# Side-chain edits in a minibinder against an Achromobacter immunity protein

A binder to this site on the contact-dependent growth inhibition system immunity protein of Achromobacter must cover aromatic side chains while accommodating the acidic and basic groups among them. Burial favors nonpolar surfaces, but charged groups need partners or water.

Target sequence: MKDKKFDALGQLLGCYFHQDWPEEFATEELALSAILKAEPKDYLLRAAMEIDAILAAEMNDDELKVFMVEVLGCYFDPTYSGERPAHWLTRVQVLLMSNSAQI

Starting 88-residue binder: QLSFEELRNGYRLLRKEVHERVAERIMFQILRKEMGLTFDEVQEYLDELEEYAEEEGEGTIEEFLSYLSDETRREIKEEYERARRARQ

Here is the predicted structure of the unmutated complex.
């Protein structure tokens, strides 16, 4: 419980995009789909709110790459396909929000 | 229903078969689905499992999964099977 500010996002991204994630999921899209299918809506919403705080810090690409690994435990690197880390996190946030609907 | 000892044993068995973060993920899902815990409560429970965990586990994964409700067992087995196949 050391750093609770990003606990939900770290749990979701770190537990799916772990060091060996490509052995479990053929693509990042499949890993994200597994998160959306298996994880409860309140976890998805909490993680989406944490992304707001990350983006508000306005870290540059190199800072975000380090943050993703060291704080979130996320070993997916979007820059290998030319995508900026902040853009990827924004796409993740949209997915989490879209799938956390409250009725 | 599931005791702390049974959960700790299951966690130990999973950690031998899949990546440690996958074992953590599966335990997170079990605690949520079977015990209805909030995110923060699950985090505290997992911290306790790790703190008091012994290195040895008993029995099989199939035996551990048999303690779960049918719906949870089915969902968790899918997660486990995918991760286990990845390690082959």
């Amino acid at each position: 419980m050391k750093d609770k500010k990003f606990d939900a996002l770290g749990q979701l991204l770190g537990c799916y995009f772990h060091q060996d994630w490509p052995e479990e999921f053929a693509t990042e899209e499949l890993a994200l789909s597994a998160i959306l299918k298996a994880e409860p809506k309140d976890y998805l919403l909490r993680a989406a709110m944490e992304i707001d705080a990350i983006l508000a810090a306005e870290m540059n690409d190199d800072e975000l790459k380090v943050f993703m690994v060291e704080v979130l435990g996320c070993y997916f690197d979007p820059t290998y396909s030319g995508e900026r880390p902040a853009h990827w996190l924004t796409r993740v946030q949209v997915l989490l929000m879209s799938n956390s609907a409250q009725i | 229903q599931l005791s702390f000892e049974e959960l700790r044993n299951g966690y130990r068995l999973l950690r031998k078969e899949v990546h440690e973060r996958v074992a953590e993920r599966i335990m997170f899902q079990i605690l949520r689905k079977e015990m209805g815990l909030t995110f923060d409560e699950v985090q505290e429970y997992l911290d306790e499992l790790e703190e008091y965990a012994e290195e040895e586990g008993e029995g099989t994964i199939e035996e551990f999964l048999s303690y779960l409700s049918d719906e949870t067992r089915r969902e968790i087995k899918e997660e486990y099977e995918r991760a286990r196949r990845a390690r082959q």

All structures and binding effects here are predicted from modelled interfaces, not measured. Each mutant is compared with the reference, the best design up to that point.

## Helix 5 and its charged partners

The first mutant changes binder glutamate 78 to aspartate, at a salt bridge with target Lys37. The edit yields a predicted binder equivalent to the reference and is not kept. Asp78 makes no steady contact, suggesting that this bridge contributes little.

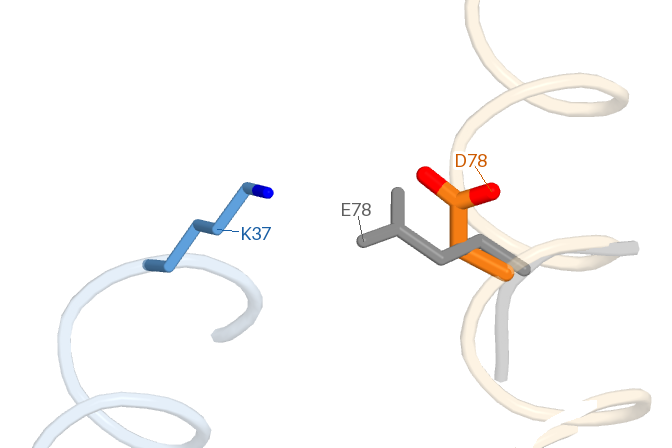
Glutamate 78 to aspartate beside target Lys37, with the old side chain gray, the new one orange and target residues blue. These views use one predicted model apiece and draw its polar contacts as dashes; the text follows the consensus of the predictions, so the two can differ.

Binder arginine 82 to serine replaces a residue that lies against target Glu24 and Phe25 and pairs with the glutamate's charge. The predicted effect is weaker binding, and the reference stands. Ser82 loses these contacts and binder Arg32 leaves target Tyr43, although binder Asp47 gains a bridge to target Lys2. Serine probably lacks the necessary reach and charge.

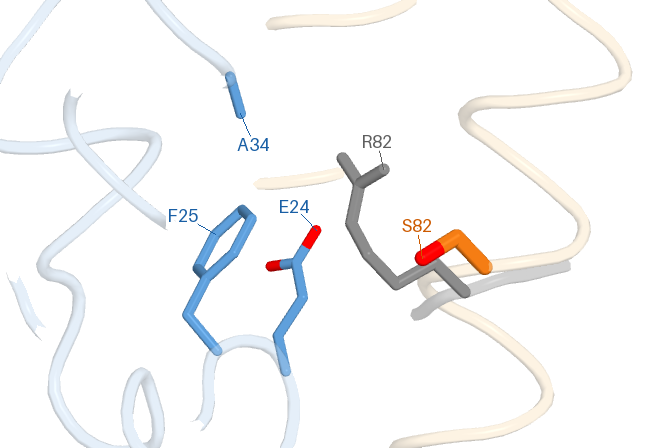
Arginine 82 to serine, with target Glu24, Phe25 and Ala34.

## The helical face and its surroundings

The next mutant combines phenylalanine 28 to lysine in helix 2 with valine 42 to tyrosine in helix 3. Phe28 rests on target Gln11 and Tyr43, while Val42 only grazes Tyr43. Predicted binding drops sharply, and both edits are discarded. No reliable docking arrangement emerges. Burying a charge or crowding the interface with a new ring could each be responsible.

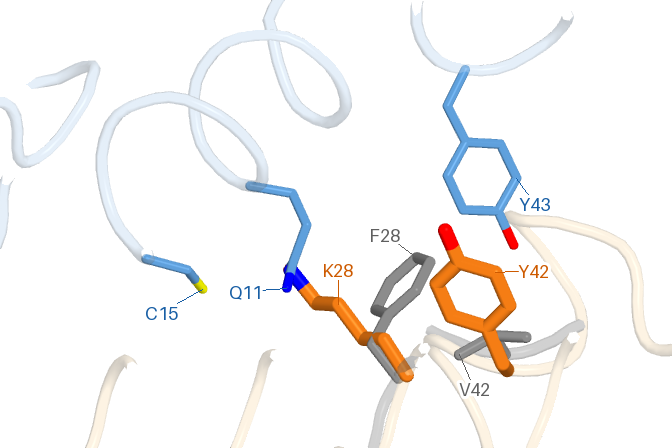
Phenylalanine 28 to lysine and valine 42 to tyrosine, laid onto the earlier pose, with target Gln11, Cys15 and Tyr43.

Glutamate 51 to lysine (helix 3) and arginine 84 to phenylalanine (helix 5) alter binder residues without steady target contacts. The pair is expected to strengthen the complex and becomes the reference. Neither new residue engages the target, so contacts do not explain the gain.

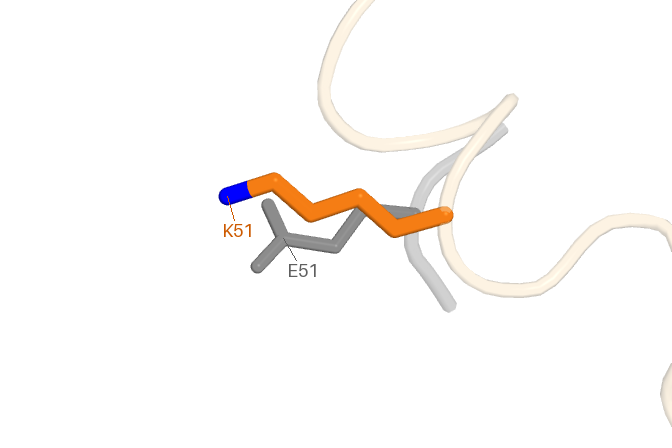
Glutamate 51 to lysine, with no target residue close enough to be drawn.

In helix 2, arginine 21 to glycine accompanies glutamate 24 to aspartate. Binder Arg21 covers target Gly14, Cys15 and His18, and binder Glu24 also meets Cys15. Predicted affinity falls steeply, so the reference stays. Both replacements merely brush Cys15, and binder Gln29 loses its hydrogen bond to target Glu39. Lost packing and glycine's low helix propensity are plausible causes.

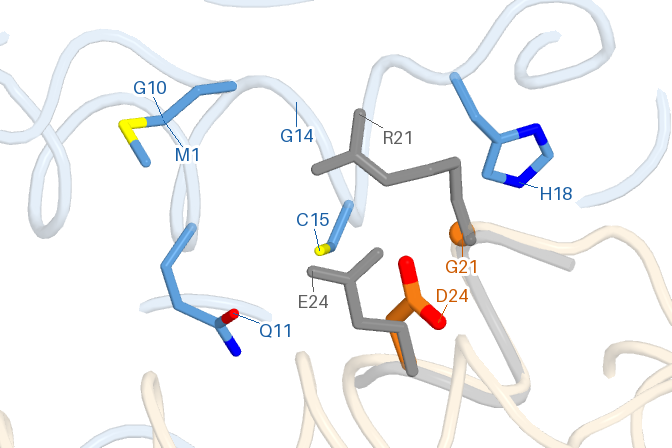
Arginine 21 to glycine and glutamate 24 to aspartate, with target Gly14, Cys15 and His18.

Glutamate 79 to leucine and alanine 86 to phenylalanine both lie in helix 5. Binder Glu79 sits near the like-charged target Glu24, and Ala86 touches target Glu23 and Glu24. The edits yield a much looser predicted binder and are dropped. Phe86 keeps the same partners, Leu79 has none, and binder Gln29 loses its hydrogen bond to target Tyr16. Nonpolar side chains may suit this acidic edge poorly.

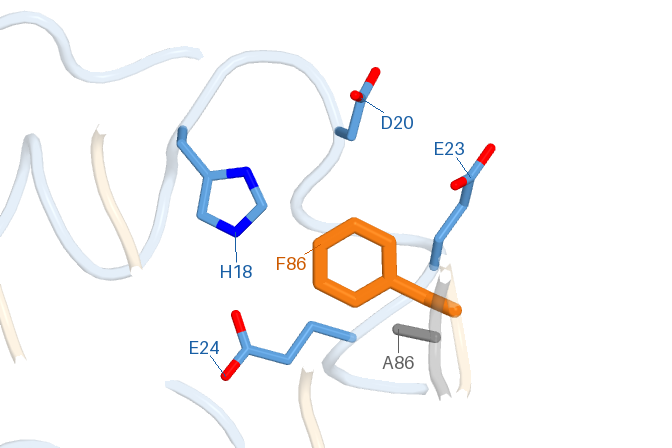
Alanine 86 to phenylalanine, with target His18, Asp20, Glu23 and Glu24.

Arginine 21 to leucine is paired with phenylalanine 39 to tryptophan. Binder Arg21 occupies the patch around target Cys15, while Phe39 in helix 3 nestles among target Asp7, Ala8, Gln11, Tyr43 and Arg46. The modelled effect is far weaker binding, and neither edit is kept. The binder docks differently, with Leu21 on target Phe6, Ala57 and Phe67 and Trp39 on Lys4. Either altered shape may fit the original site badly.

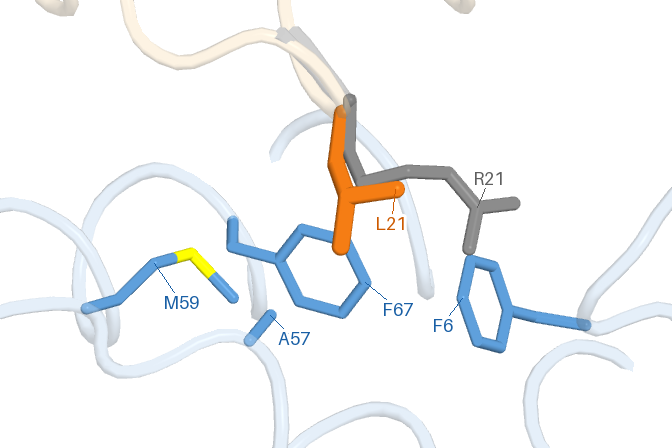
Arginine 21 to leucine, with the old binder laid onto the new pose, near target Phe6, Ala57 and Phe67.

## Polar contacts of helices 2 and 5

Glutamate 78 to arginine and glutamate 79 to phenylalanine replace the binder acids near target Lys37 and Glu24, respectively. Computed binding drops greatly, leaving the reference in place. Arg78 scarcely reaches Lys37, and Phe79 settles on target Tyr16 and Ala38. Bridges form to target Lys2 and Lys4, but binder Arg21 also nears Lys2, and Gln29 again loses its bond to Tyr16. Repulsion from Lys37 or intrusion by the ring may outweigh the gains.

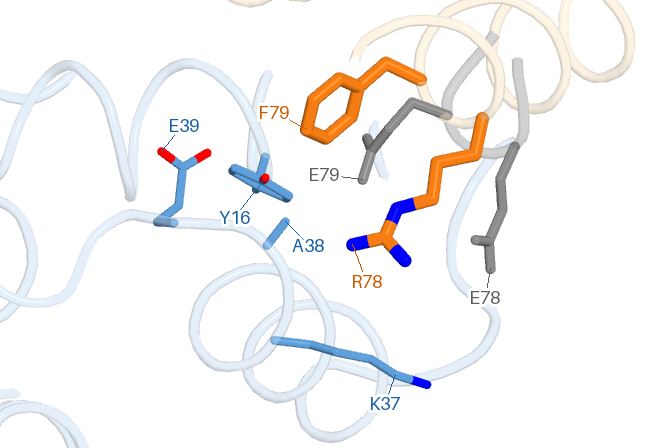
Glutamate 78 to arginine and glutamate 79 to phenylalanine, with target Tyr16, Lys37 and Ala38.

Arginine 21 to lysine, at target Gly14, Cys15 and His18, is combined with glutamate 79 to leucine, near target Glu24. The edits are expected to weaken the complex greatly and are not retained. Binder Lys21 keeps Cys15 and His18 but misses Gly14, and Leu79 finds no partner. Binder Gln29 loses its bond to target Tyr16, and Arg82 its packing against target Glu24. The Gln29 bond breaks in every mutant with a nonpolar residue 79, which suggests that this position shares the blame.

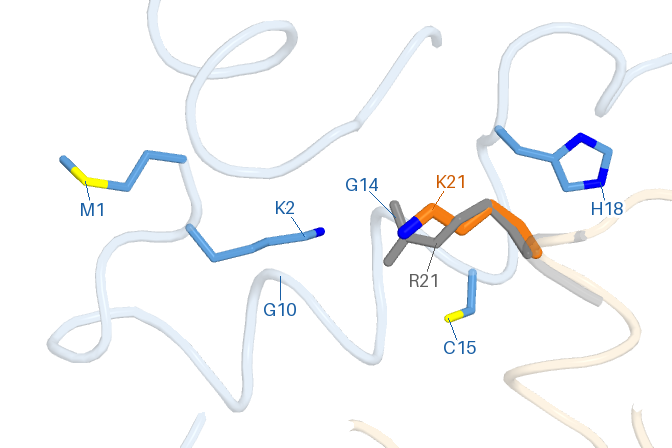
Arginine 21 to lysine, with target Gly14, Cys15 and His18.

Glutamine 29 to phenylalanine and arginine 32 to phenylalanine both alter helix 2. Gln29 hydrogen-bonds to target Tyr16 and Glu39, while Arg32 now rests on Pro40 and bridges to Asp42. Predicted affinity falls far below the reference, which stands. Phe29 touches target Ala38, and Phe32 touches Pro40 and Tyr43, but this packing apparently cannot replace the polar bonds.

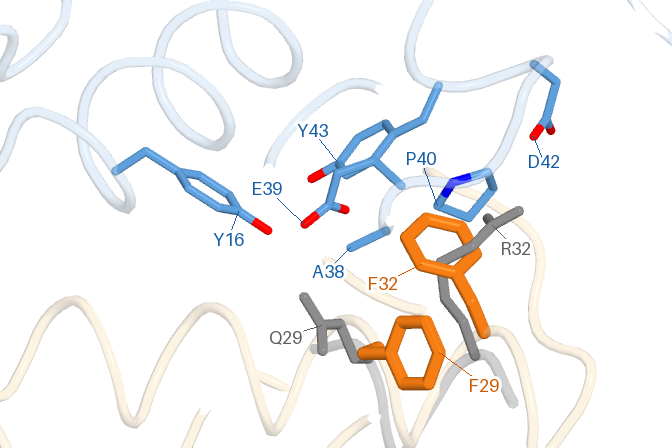
Glutamine 29 to phenylalanine and arginine 32 to phenylalanine, with target Tyr16, Ala38, Glu39, Pro40, Asp42 and Tyr43.

## Across the binding face

Phenylalanine 39 to leucine shrinks the binder residue lodged between target Asp7 and Arg46, and arginine 82 to alanine truncates the partner of target Glu24 and Phe25. Together they yield a much looser modelled binder and are set aside. Leu39 retains only target Tyr43, Ala82 has no steady contact, and binder Ala86 leaves target Glu23. Both ends of the interface lose packing, which probably explains the large effect.

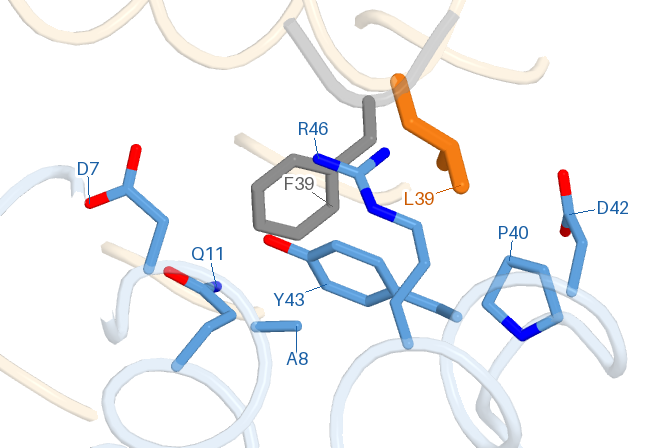
Phenylalanine 39 to leucine, with target Asp7, Ala8, Gln11, Tyr43 and Arg46.

Arginine 21 to isoleucine and arginine 25 to glutamate replace the binder arginines beside target Cys15. Arg25 hydrogen-bonds to the Cys15 backbone, lies against Cys15 and Tyr16, and bridges to target Glu24. The expected effect is much weaker binding, so the reference holds. The pose changes, placing Ile21 on target Phe6, Ile54, Ala57 and Met59, and Glu25 on Val71. In the original pose, binder Glu25 would presumably repel target Glu24.

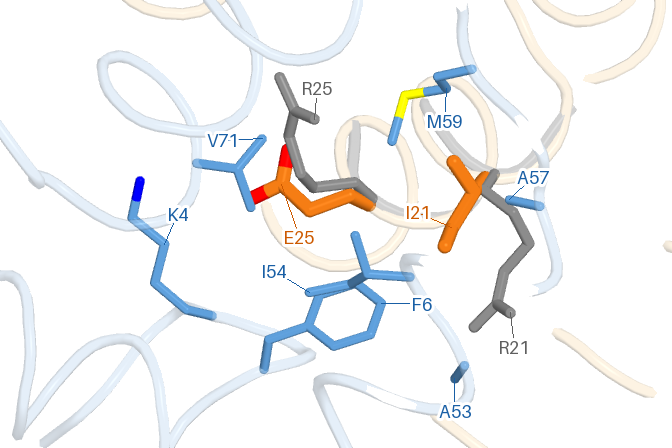
Arginine 21 to isoleucine and arginine 25 to glutamate, with the old binder laid onto the new pose, near target Phe6, Ile54, Ala57, Met59 and Val71.

Glutamate 50 to lysine (helix 3) and lysine 77 to arginine (helix 5) involve binder residues with no steady target partner. Predicted binding rises, and this mutant becomes the reference. The replacements also lack steady contacts. Added positive charge may suit this acidic target, but the contacts offer no explanation and neither edit is isolated.

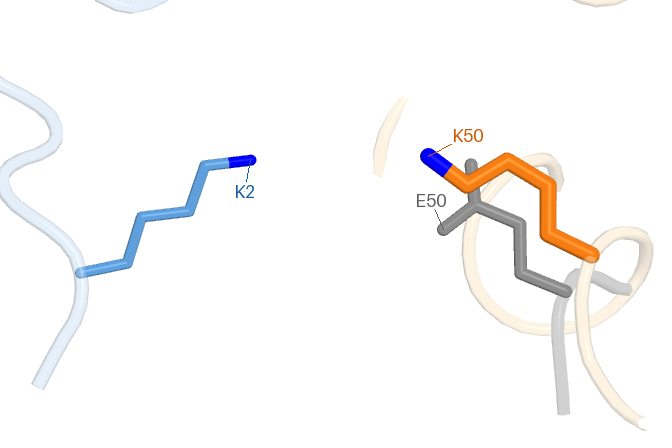
Glutamate 50 to lysine, with target Lys2.

## The loop and helix 2

Histidine 19 to glutamine changes a binder loop residue resting on target His18 and Asp20. The edit is expected to weaken the complex severely and is not adopted. Binder Gln19 holds neither contact, and the distant bridge from binder Glu78 to target Lys37 disappears. The flat imidazole ring may help seat the whole binder.

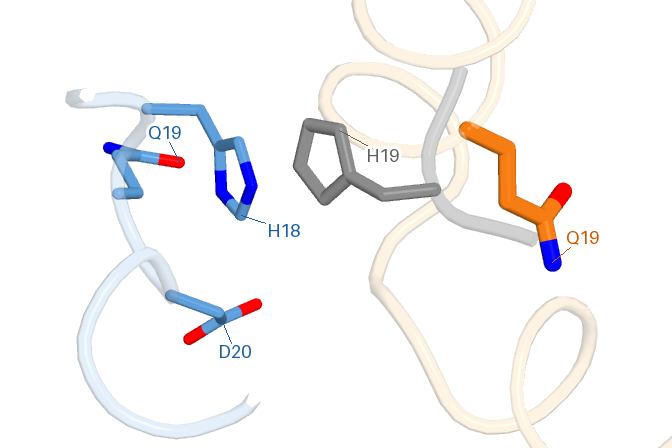
Histidine 19 to glutamine, with target His18, Gln19 and Asp20.

Arginine 25 to tyrosine alters the binder's link to target Cys15, Tyr16 and Glu24. Predicted affinity falls sharply, and the reference is retained. The model finds no dependable placement for this mutant. Tyrosine, like glutamate, lacks the guanidinium group that probably lets arginine satisfy both a backbone carbonyl and a carboxylate.

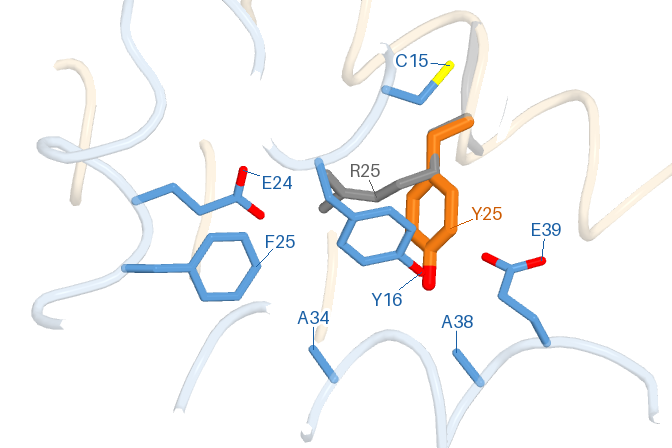
Arginine 25 to tyrosine, laid onto the earlier pose, with target Cys15, Tyr16 and Glu24.

## Helix 3 and the interface margins

Threonine 38 to serine affects a binder loop residue without steady contacts, while glutamate 79 to glutamine neutralizes the charge near target Glu24. The edits yield a predicted binder on a par with the reference and are not carried forward. Ser38 remains uninvolved, and Gln79 skims target Tyr16, Glu24 and Ala38. A polar residue seems tolerated here, and the repulsion appears minor.

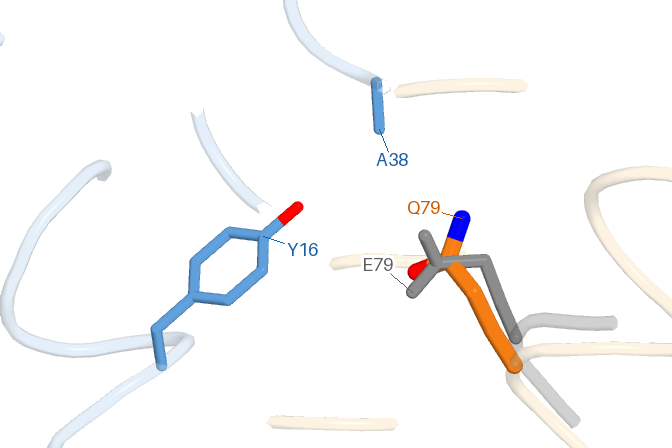
Glutamate 79 to glutamine, with target Tyr16 and Ala38.

Glutamine 43 to methionine changes a helix 3 residue that only grazes target Asp7 and Gln11. The predicted effect is stronger binding, and the mutant becomes the reference. Met43 packs against Gln11, although binder Asp40 now approaches the like-charged target Asp7. The flexible, nonpolar side chain probably fits this margin more closely, with no amide to desolvate.

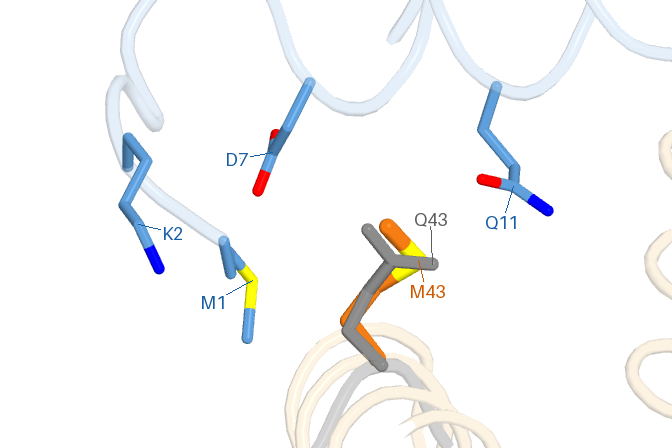
Glutamine 43 to methionine, with target Met1, Lys2, Asp7 and Gln11.

## The resulting interface

The best design carries Met43, Lys50, Lys51, Arg77 and Phe84. It is predicted to bind far better than the starting design, with a confidently modelled interface.

Final sequence: QLSFEELRNGYRLLRKEVHERVAERIMFQILRKEMGLTFDEVMEYLDELKKYAEEEGEGTIEEFLSYLSDETRREIREEYERAFRARQ

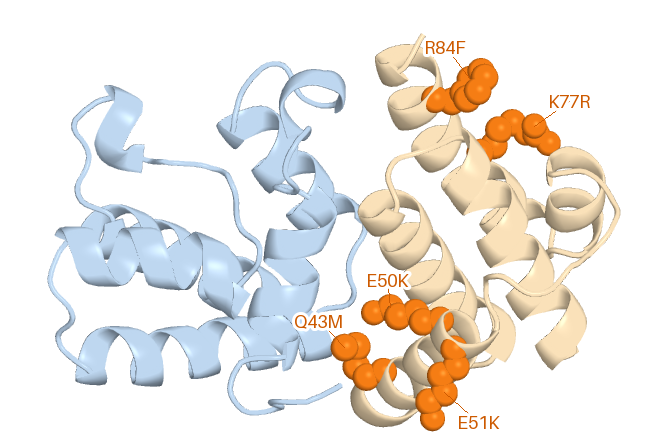
The final complex, with the target pale blue, the binder pale orange and side chains differing from the start as orange spheres.

The predictions favor histidine at binder position 19 against target His18 and Asp20, arginine at 25 against Cys15, Tyr16 and Glu24, and arginine at 82 against Glu24 and Phe25. Methionine at 43 suits target Gln11. Each of these preferences is supported by a single-edit mutant.

Paired edits suggest, less directly, keeping binder Arg21 over target Cys15 and His18, Phe28 and Phe39 around target Tyr43, Gln29 bonded to target Tyr16 and Glu39, and Arg32 beside target Pro40 and Asp42. The bridge to target Lys37 appears dispensable, and positions without direct contacts can still matter. The predictions disfavor shortening the interface arginines, resizing Phe39, and putting nonpolar side chains in place of the polar ones at binder positions 21, 29, 32 and 79.